Nanobody design against PRTRC system protein C

The starting design is a nanobody of 113 residues that sits across strands and a helix of its target, PRTRC system protein C from Tetragenococcus. Every structure and outcome here is a prediction, and nothing rests on a binding measurement.

Target sequence: MTKLKYGETTLPVGDNVTEEDGKASLARICPELSNATSEVTYEDGEKVIEFKVQSGTKGAGRIVARYNGEDLTLPEGTTAEDAKKSLSVVYPELANASIPEGELIDGDIIYNFKVQSGTKGIIA

Starting design: EVQLVESGGGVVQPGGSLRLSCVASRISTRMRVNAWYRQTPGNQRDWLATIIGEDDTYYADSVKGRFTVSRDNAKNTVYLQMNSLRPEDTALYYCRDEFNGYWGQGTLVTVSS

Here is the predicted structure of the unmutated complex.
Amino acid sequence: MTKLKYGETTLPVGDNVTEEDGKASLARICPELSNATSEVTYEDGEKVIEFKVQSGTKGAGRIVARYNGEDLTLPEGTTAEDAKKSLSVVYPELANASIPEGELIDGDIIYNFKVQSGTKGIIA
Amino acid sequence: EVQLVESGGGVVQPGGSLRLSCVASRISTRMRVNAWYRQTPGNQRDWLATIIGEDDTYYADSVKGRFTVSRDNAKNTVYLQMNSLRPEDTALYYCRDEFNGYWGQGTLVTVSS
């Protein structure tokens, strides 16, 4: 049994998963992991691959990517572009959205994303 | 709060097929990483399959080639297609949102000759 670990999340993936394959799979839904480091540990004979985001910015709080009434909270150090990419996994229409102005609330930076209406004003 | 609702369990003969569904009950939550587990009385929940995003799938050796996990993100639903069922597949089947840590209530599958 191999498990992938990121933050508090641990998910089973079976036996034949490498660090690179596990990172590639997780990065499709958590783009901040594209440059993550990984460490292999063993817990009760089970292989655990733990991923950690390289933290390059100190003093910034978490990033909250907000769209359509839903929030995606990302760890400290996540870039605004990666926050958009992460939210775009759920809402593909955001792939081309501009980065809005961030709002600092309680130490977190909140980005309220909007789609541009000029290309879809006729169809809901 | 998110609730996961499994369905599709039932009684089937050996060699038969069932498709389980798992839907999030609240529209404000999107599922990104999901897994299926099963449990027999007195035992731990056994991992069966994981889906990451649209189509990255992983399987336990005991079900490879017989079970297929898939998802329909527009319906916020994850499926488990179970083929070539055996009596040892009899269990309570759970889906889990691995990213958020939520479990469903379970759906019972009985494979009986």

Numbering runs sequentially along each chain, without an antibody scheme. Along the target's strands and adjoining loops, binder framework residue W47 lies against target M1, P12, V13 and G14, and T50 in CDR2 hydrogen bonds to the backbone of target P12. V33 in CDR1 and I52 in CDR2 both span target L11 and I29, with I52 also meeting target S25.

On the helix side, binder D55 and D56 form salt bridges with target R28, while binder D56 and Y58 hydrogen bond to target S25. Y58 also covers target V13 and V17. In CDR3, E98 rests on target L11 and F99 on target C30. Framework D61 lies near the like charge of target D15. Each mutant is made from, and compared with, the best design so far, called the incumbent.

The first mutant combines R32K with I52R and scores far below the starting design. Binder R32 only grazes target I29, L72 and V90, whereas I52 is tucked against target L11, S25 and I29. The mutant has no reliable pose. A charge in that largely nonpolar patch is a plausible cause, although the two changes are not separated.

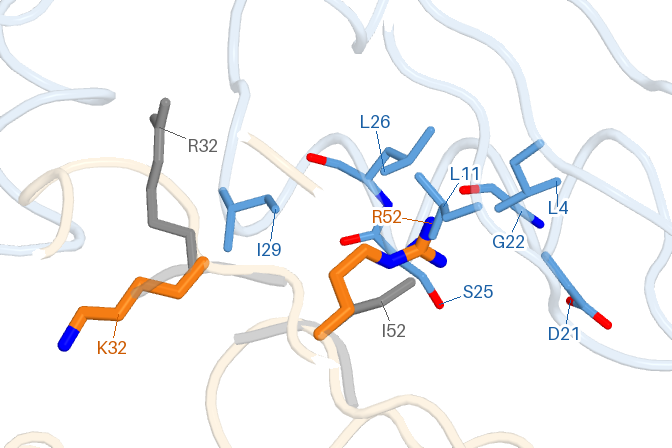
I52R and R32K on the earlier pose near target L11, S25 and I29, with old side chains gray, new ones orange and target residues blue. Dashes in these pictures mark polar contacts in a single prediction; the text counts only contacts that most of the models share.

R30Q with Y58W scores below the incumbent. Binder R30 is peripheral, just reaching target V90. At position 58, tryptophan is bulkier than tyrosine and lacks its hydroxyl, so it may disturb the bond to target S25, but the mutant cannot be placed well enough to tell.

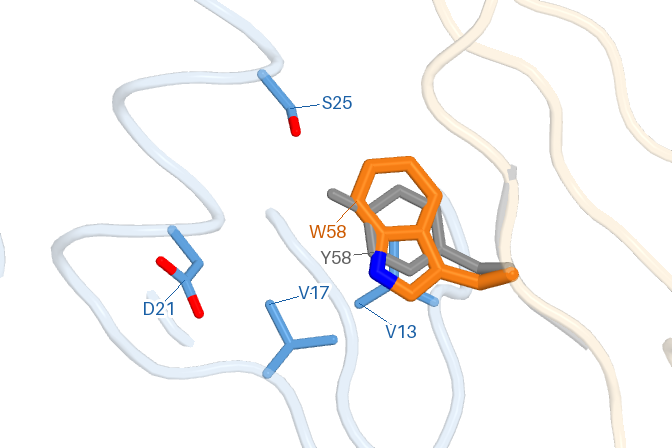
Y58W laid onto the earlier pose, beside target V13, V17, D21 and S25.

N100R alone scores about level with the incumbent. Neither asparagine nor arginine holds a lasting target contact from this CDR3 position. The binder shifts and its R32 settles against target I29, with no evident benefit, so the starting design stays.

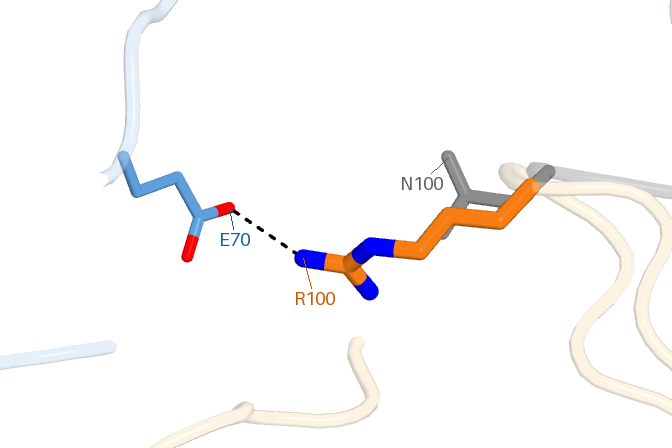
N100R, shown with target E70.

Pairing I52R with Y58W gives a mutant that scores far below the incumbent. Both changes alter CDR2 residues that lie against target S25 and its nonpolar neighbours, and no dependable pose emerges. The recurring large drop with arginine at 52 casts suspicion on it without isolating it.

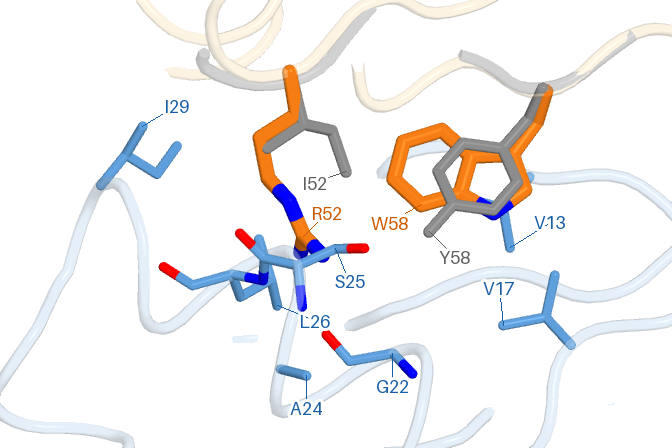
I52R and Y58W on the earlier pose, among target V13, V17, S25, L26 and I29.

F99Q together with N100R scores above the incumbent, and both changes are carried forward. Binder F99 leans on target C30; in the shifted pose, Q99 hydrogen bonds to target Y6 instead. Binder R100 still has no stable partner, and R32 again moves onto target I29. Since N100R alone brings that same R32 contact without a gain, the glutamine and its new bond are the likelier source, at least alongside R100.

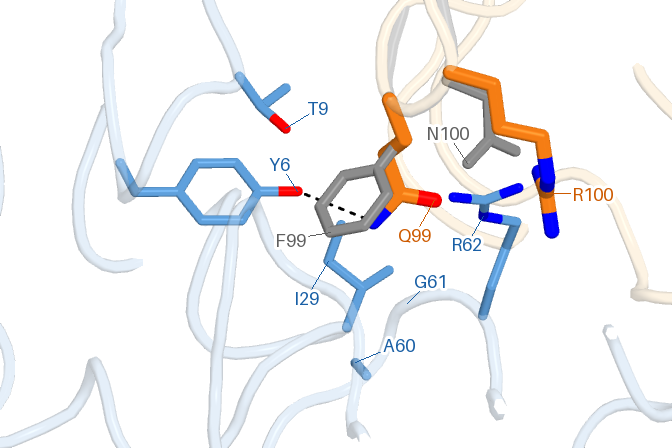
F99Q and N100R near target Y6, T9 and I29, with the old binder laid onto the new pose.

D55S with Y102I scores above this new incumbent and replaces it. Serine gives up the salt bridge from binder position 55 to target R28, and position 102 in CDR3 has no persistent contact before or after. The pose moves so that binder I52 also reaches target L26. Fuller nonpolar packing may explain the gain, though neither change can take individual credit. The D55 salt bridge appears dispensable in this setting.

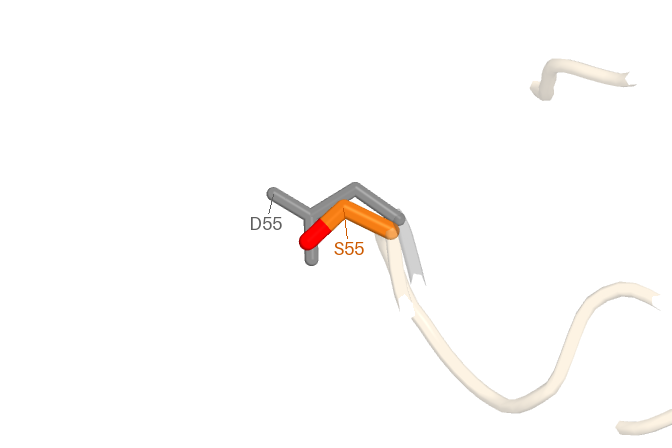
D55S, with the old binder laid onto the new pose and no target residue near enough to draw.

The single change Y58T scores above the incumbent and is also kept. Tyrosine lies across target V13, V17 and S25 and hydrogen bonds to S25. Threonine retains the V13 contact and bonds to the backbone of target G14, while the pose adjusts and binder D56 regains its hydrogen bond to target S25. A short side chain bearing both a methyl and a hydroxyl seems well suited to a spot where a valine adjoins accessible backbone.

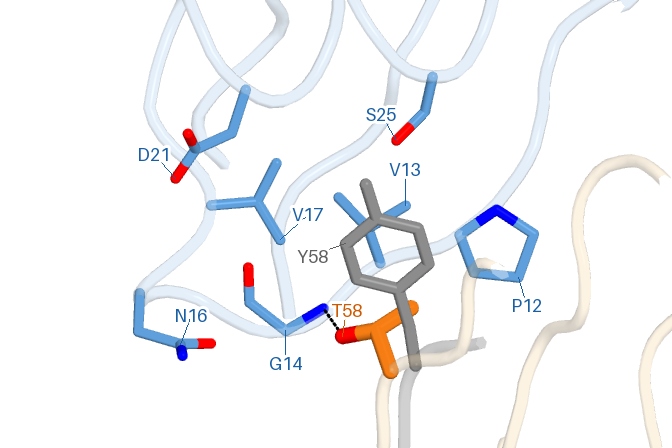
Y58T among target P12, V13, G14, V17 and S25.

G53F plus D56H scores far below the incumbent. Binder G53 only skims target I29, while D56 bonds to target S25 and pairs with target R28. The mutant adds a large ring where there is no side chain and removes the negative charge facing R28. Either could upset CDR2, and the predicted pose is too uncertain to distinguish them.

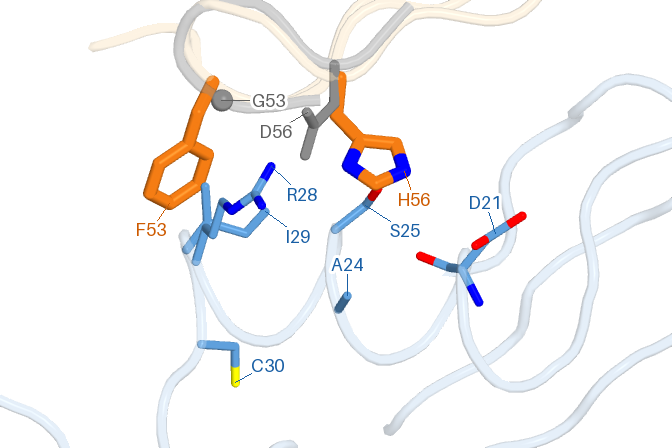
G53F and D56H on the earlier pose, facing target S25, R28, I29 and C30.

With T50I and I52L, the design scores far below the incumbent. Isoleucine at 50 has no hydroxyl to offer the backbone of target P12, and leucine at 52 branches differently from the isoleucine fitted against target L11, S25, L26 and I29. No trustworthy pose results, so a lost bond and a poorer fit both remain possible.

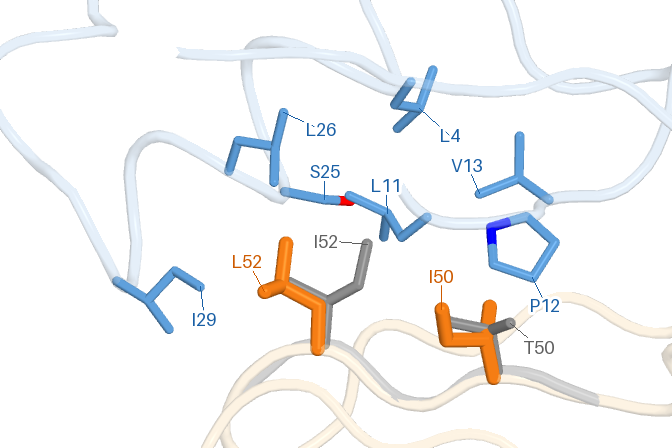
T50I and I52L on the earlier pose, with target L11, P12, S25, L26 and I29.

The mutant carrying G53F and T58R scores far below the incumbent. Arginine is probably too long to reproduce the close bond between binder T58 and target G14, and phenylalanine may crowd target I29. These are inferences from the incumbent, because the mutant finds no convincing placement.

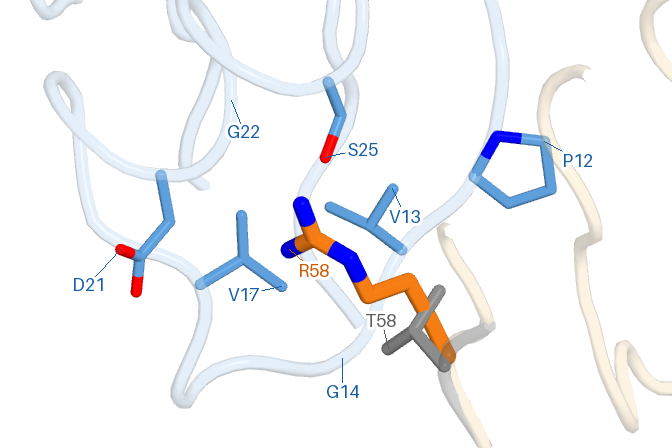
T58R laid onto the earlier pose, near target V13, G14, V17 and D21.

I52F by itself scores far below the incumbent. The ring keeps target L11 and S25 and picks up V13, but loses L26 and I29 on the target helix. New packing of binder V33 against target I29 and binder D56 against target R28 does not compensate. Position 52 therefore seems to need the shape of isoleucine as well as its nonpolar character.

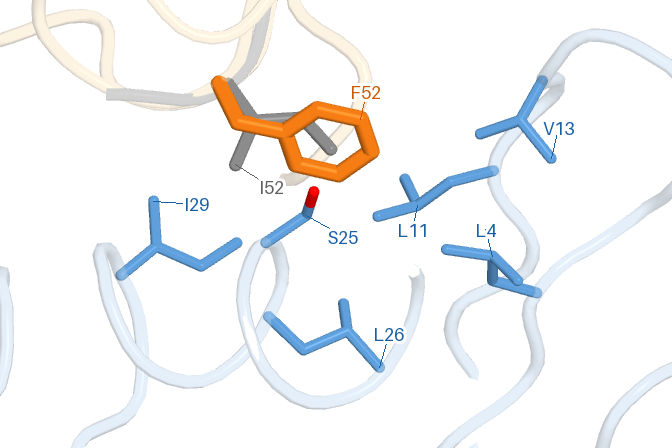
I52F among target L11, V13, S25, L26 and I29, with the old binder laid onto the new pose.

R32W combined with I52L scores far below the incumbent. Tryptophan loses the hold that arginine has on target I29, and leucine retains only target L11. The binder shifts, its R30 forming a salt bridge with target E32 and its M31 meeting target T9 and C30, while the hydrogen bonds from D56 to target S25 and from Q99 to target Y6 disappear. These new CDR1 contacts look like a poor exchange for the central ones.

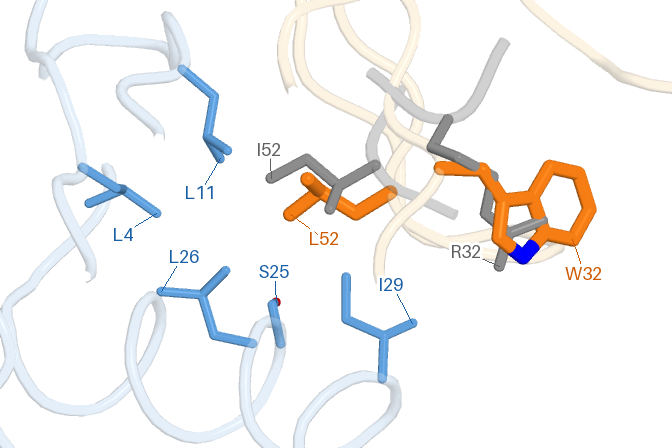
R32W and I52L, shown with target L4, L11, S25, L26 and I29.

On its own, T58A scores far below the incumbent. Alanine still touches target V13 but cannot bond through its side chain to the backbone of target G14. The pose shifts, and binder E98 comes away from target P12. This suggests that the threonine hydroxyl matters, and that the benefit of Y58T involves more than removing a bulky ring.

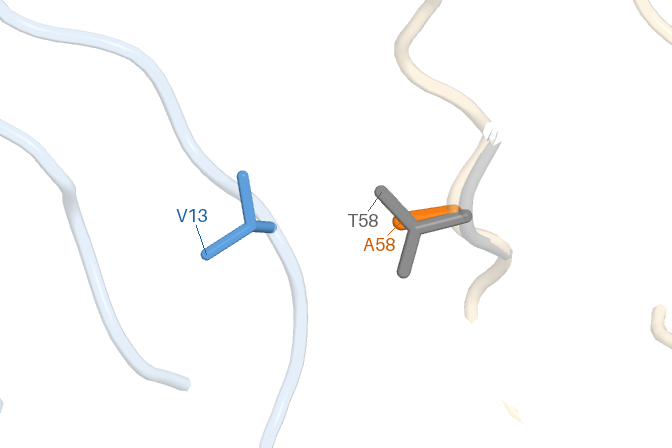
T58A beside target V13, with the old binder laid onto the new pose.

G53N scores below the incumbent. Asparagine makes fuller contact with target I29 than glycine does, but the binder moves and its I52 loses both target L26 and I29. Glycine may be useful here because it leaves room for its neighbour to reach the helix.

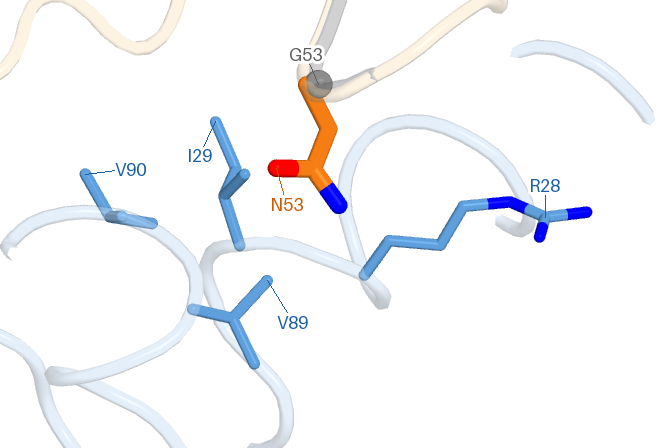
G53N near target R28, I29, V89 and V90, with the old binder laid onto the new pose.

R32F and I52F together score far below the incumbent. Binder F32 only brushes target I29. F52 lies against target L4, L11, V13 and S25, again without L26 or I29, and the shifted pose shows the same added contacts from binder V33 and D56 as with I52F alone. That single change already causes a large drop, and R32F does not rescue it.

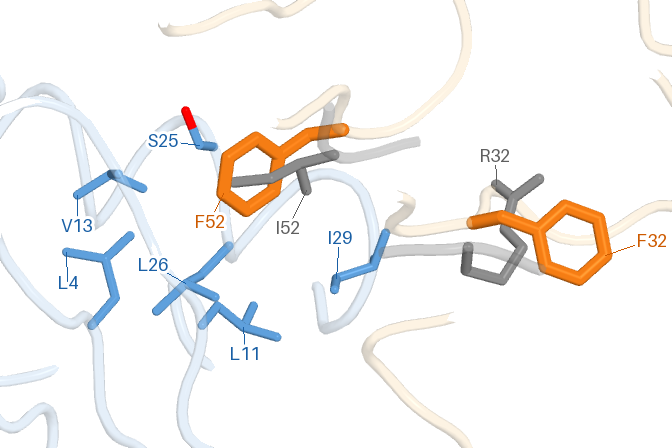
R32F and I52F with target L4, L11, V13, S25, L26 and I29.

D56F with Y59N scores below the incumbent. Phenylalanine rests on target V17 and S25 but forfeits the hydrogen bond to S25 and the salt bridge to target R28. Binder position 59 has only a glancing contact with target G14 in either form. The lost polar pairing is the more visible explanation, though Y59N may contribute.

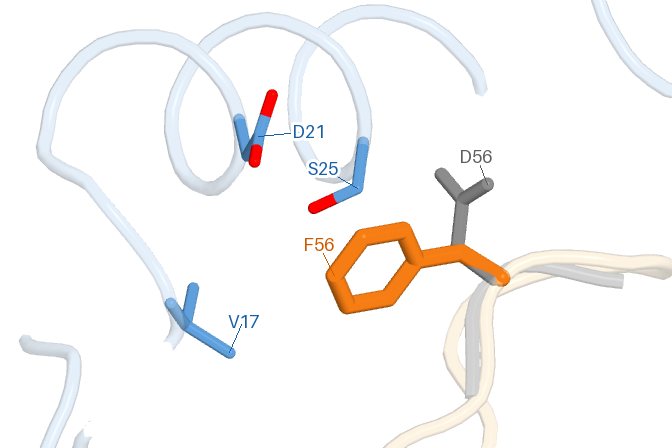
D56F near target V17, D21 and S25, with the old binder laid onto the new pose.

A mutant with R32I and D56L scores far below the incumbent. Binder I32 maintains contact with target I29, while L56 trades the aspartate's polar bonds for packing against target V17 and S25. Elsewhere, binder I52 leaves target I29, E98 leaves target P12, and Q99 loses its bond to target Y6. The result fits a role for D56 in holding the pose, but it belongs to the pair of changes.

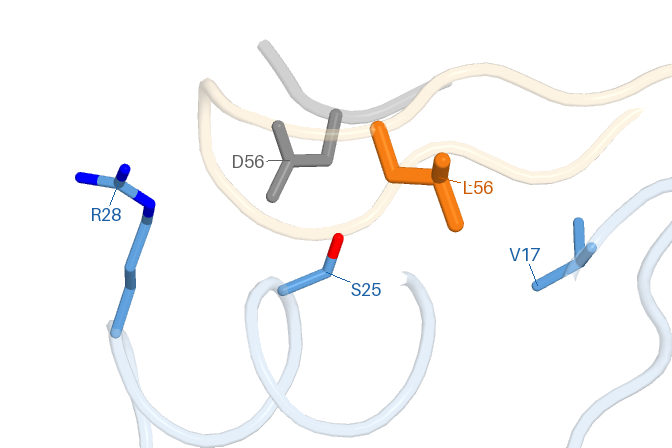
D56L beside target V17, S25 and R28.

T58V paired with Y59V scores far below the incumbent. Valine has nearly the shape of threonine but no hydroxyl for the backbone of target G14, which binder Y59 only skirts. The drop agrees with T58A, although the mutant has no reliable pose and replacing the tyrosine could matter too.

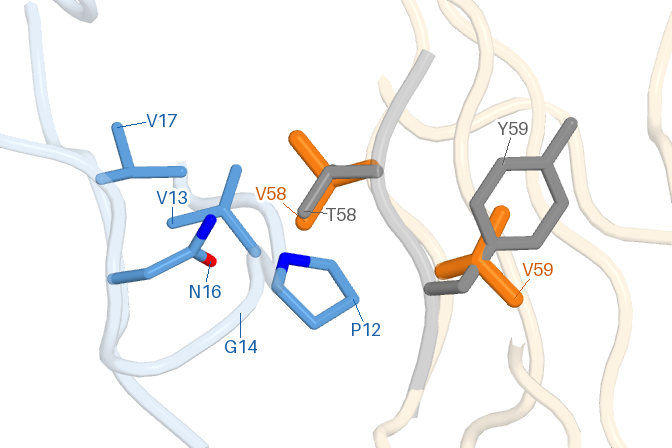
T58V and Y59V on the earlier pose, along target P12, V13, G14, N16 and V17.

R32Y scores below the incumbent. Tyrosine keeps the contact with target I29 and extends to target L72 and V90, and binder R30 also comes to rest on V90. The contacts, which only grow, do not explain the decline.

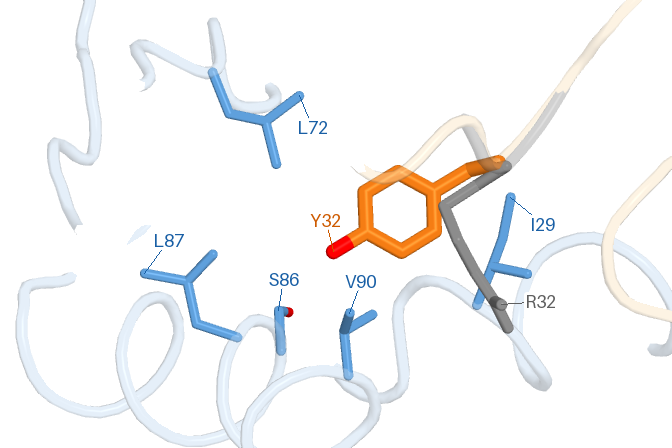
R32Y among target I29, L72, S86, L87 and V90, with the old binder laid onto the new pose.

The best design overall is the incumbent established by Y58T. It carries D55S, Y58T, F99Q, N100R and Y102I, scores far above the starting design, and has a confidently predicted interface.

Final design: EVQLVESGGGVVQPGGSLRLSCVASRISTRMRVNAWYRQTPGNQRDWLATIIGESDTTYADSVKGRFTVSRDNAKNTVYLQMNSLRPEDTALYYCRDEQRGIWGQGTLVTVSS

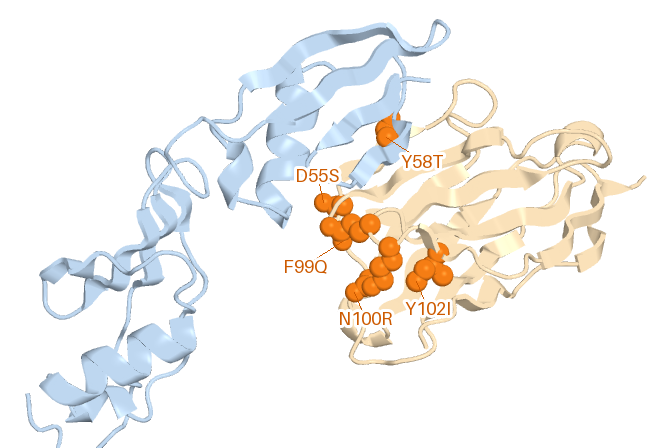
The whole final complex, with the target pale blue, the binder pale orange and side chains that differ from the start as orange spheres.

The predictions favor a binder that fits closely into the patch formed by target L11, S25, L26 and I29 and surrounds it with well placed polar bonds. Isoleucine is the preferred residue at binder position 52, with glycine at 53 apparently leaving it room. Threonines at 50 and 58 bond to the target backbone at P12 and G14, with the clearer evidence at 58. Aspartate at binder 56 engages target S25 and R28, glutamine at 99 reaches target Y6, and arginine at 32 lies against target I29. Binder V33, W47 and E98 complete the packing around target L11 to G14, although no alternatives to them are tested. Binder positions 55, 100 and 102 need no steady target contact in this pose.

The predictions disfavor an aromatic ring at binder 52, loss of the hydroxyl at 58, a larger residue at 53 and tyrosine at 32. On the weaker evidence of paired changes, they also argue against arginine or leucine at 52 and against replacing T50 or D56. Extra contact at the rim is not expected to strengthen binding if it draws I52 away from the target helix or costs the surrounding hydrogen bonds.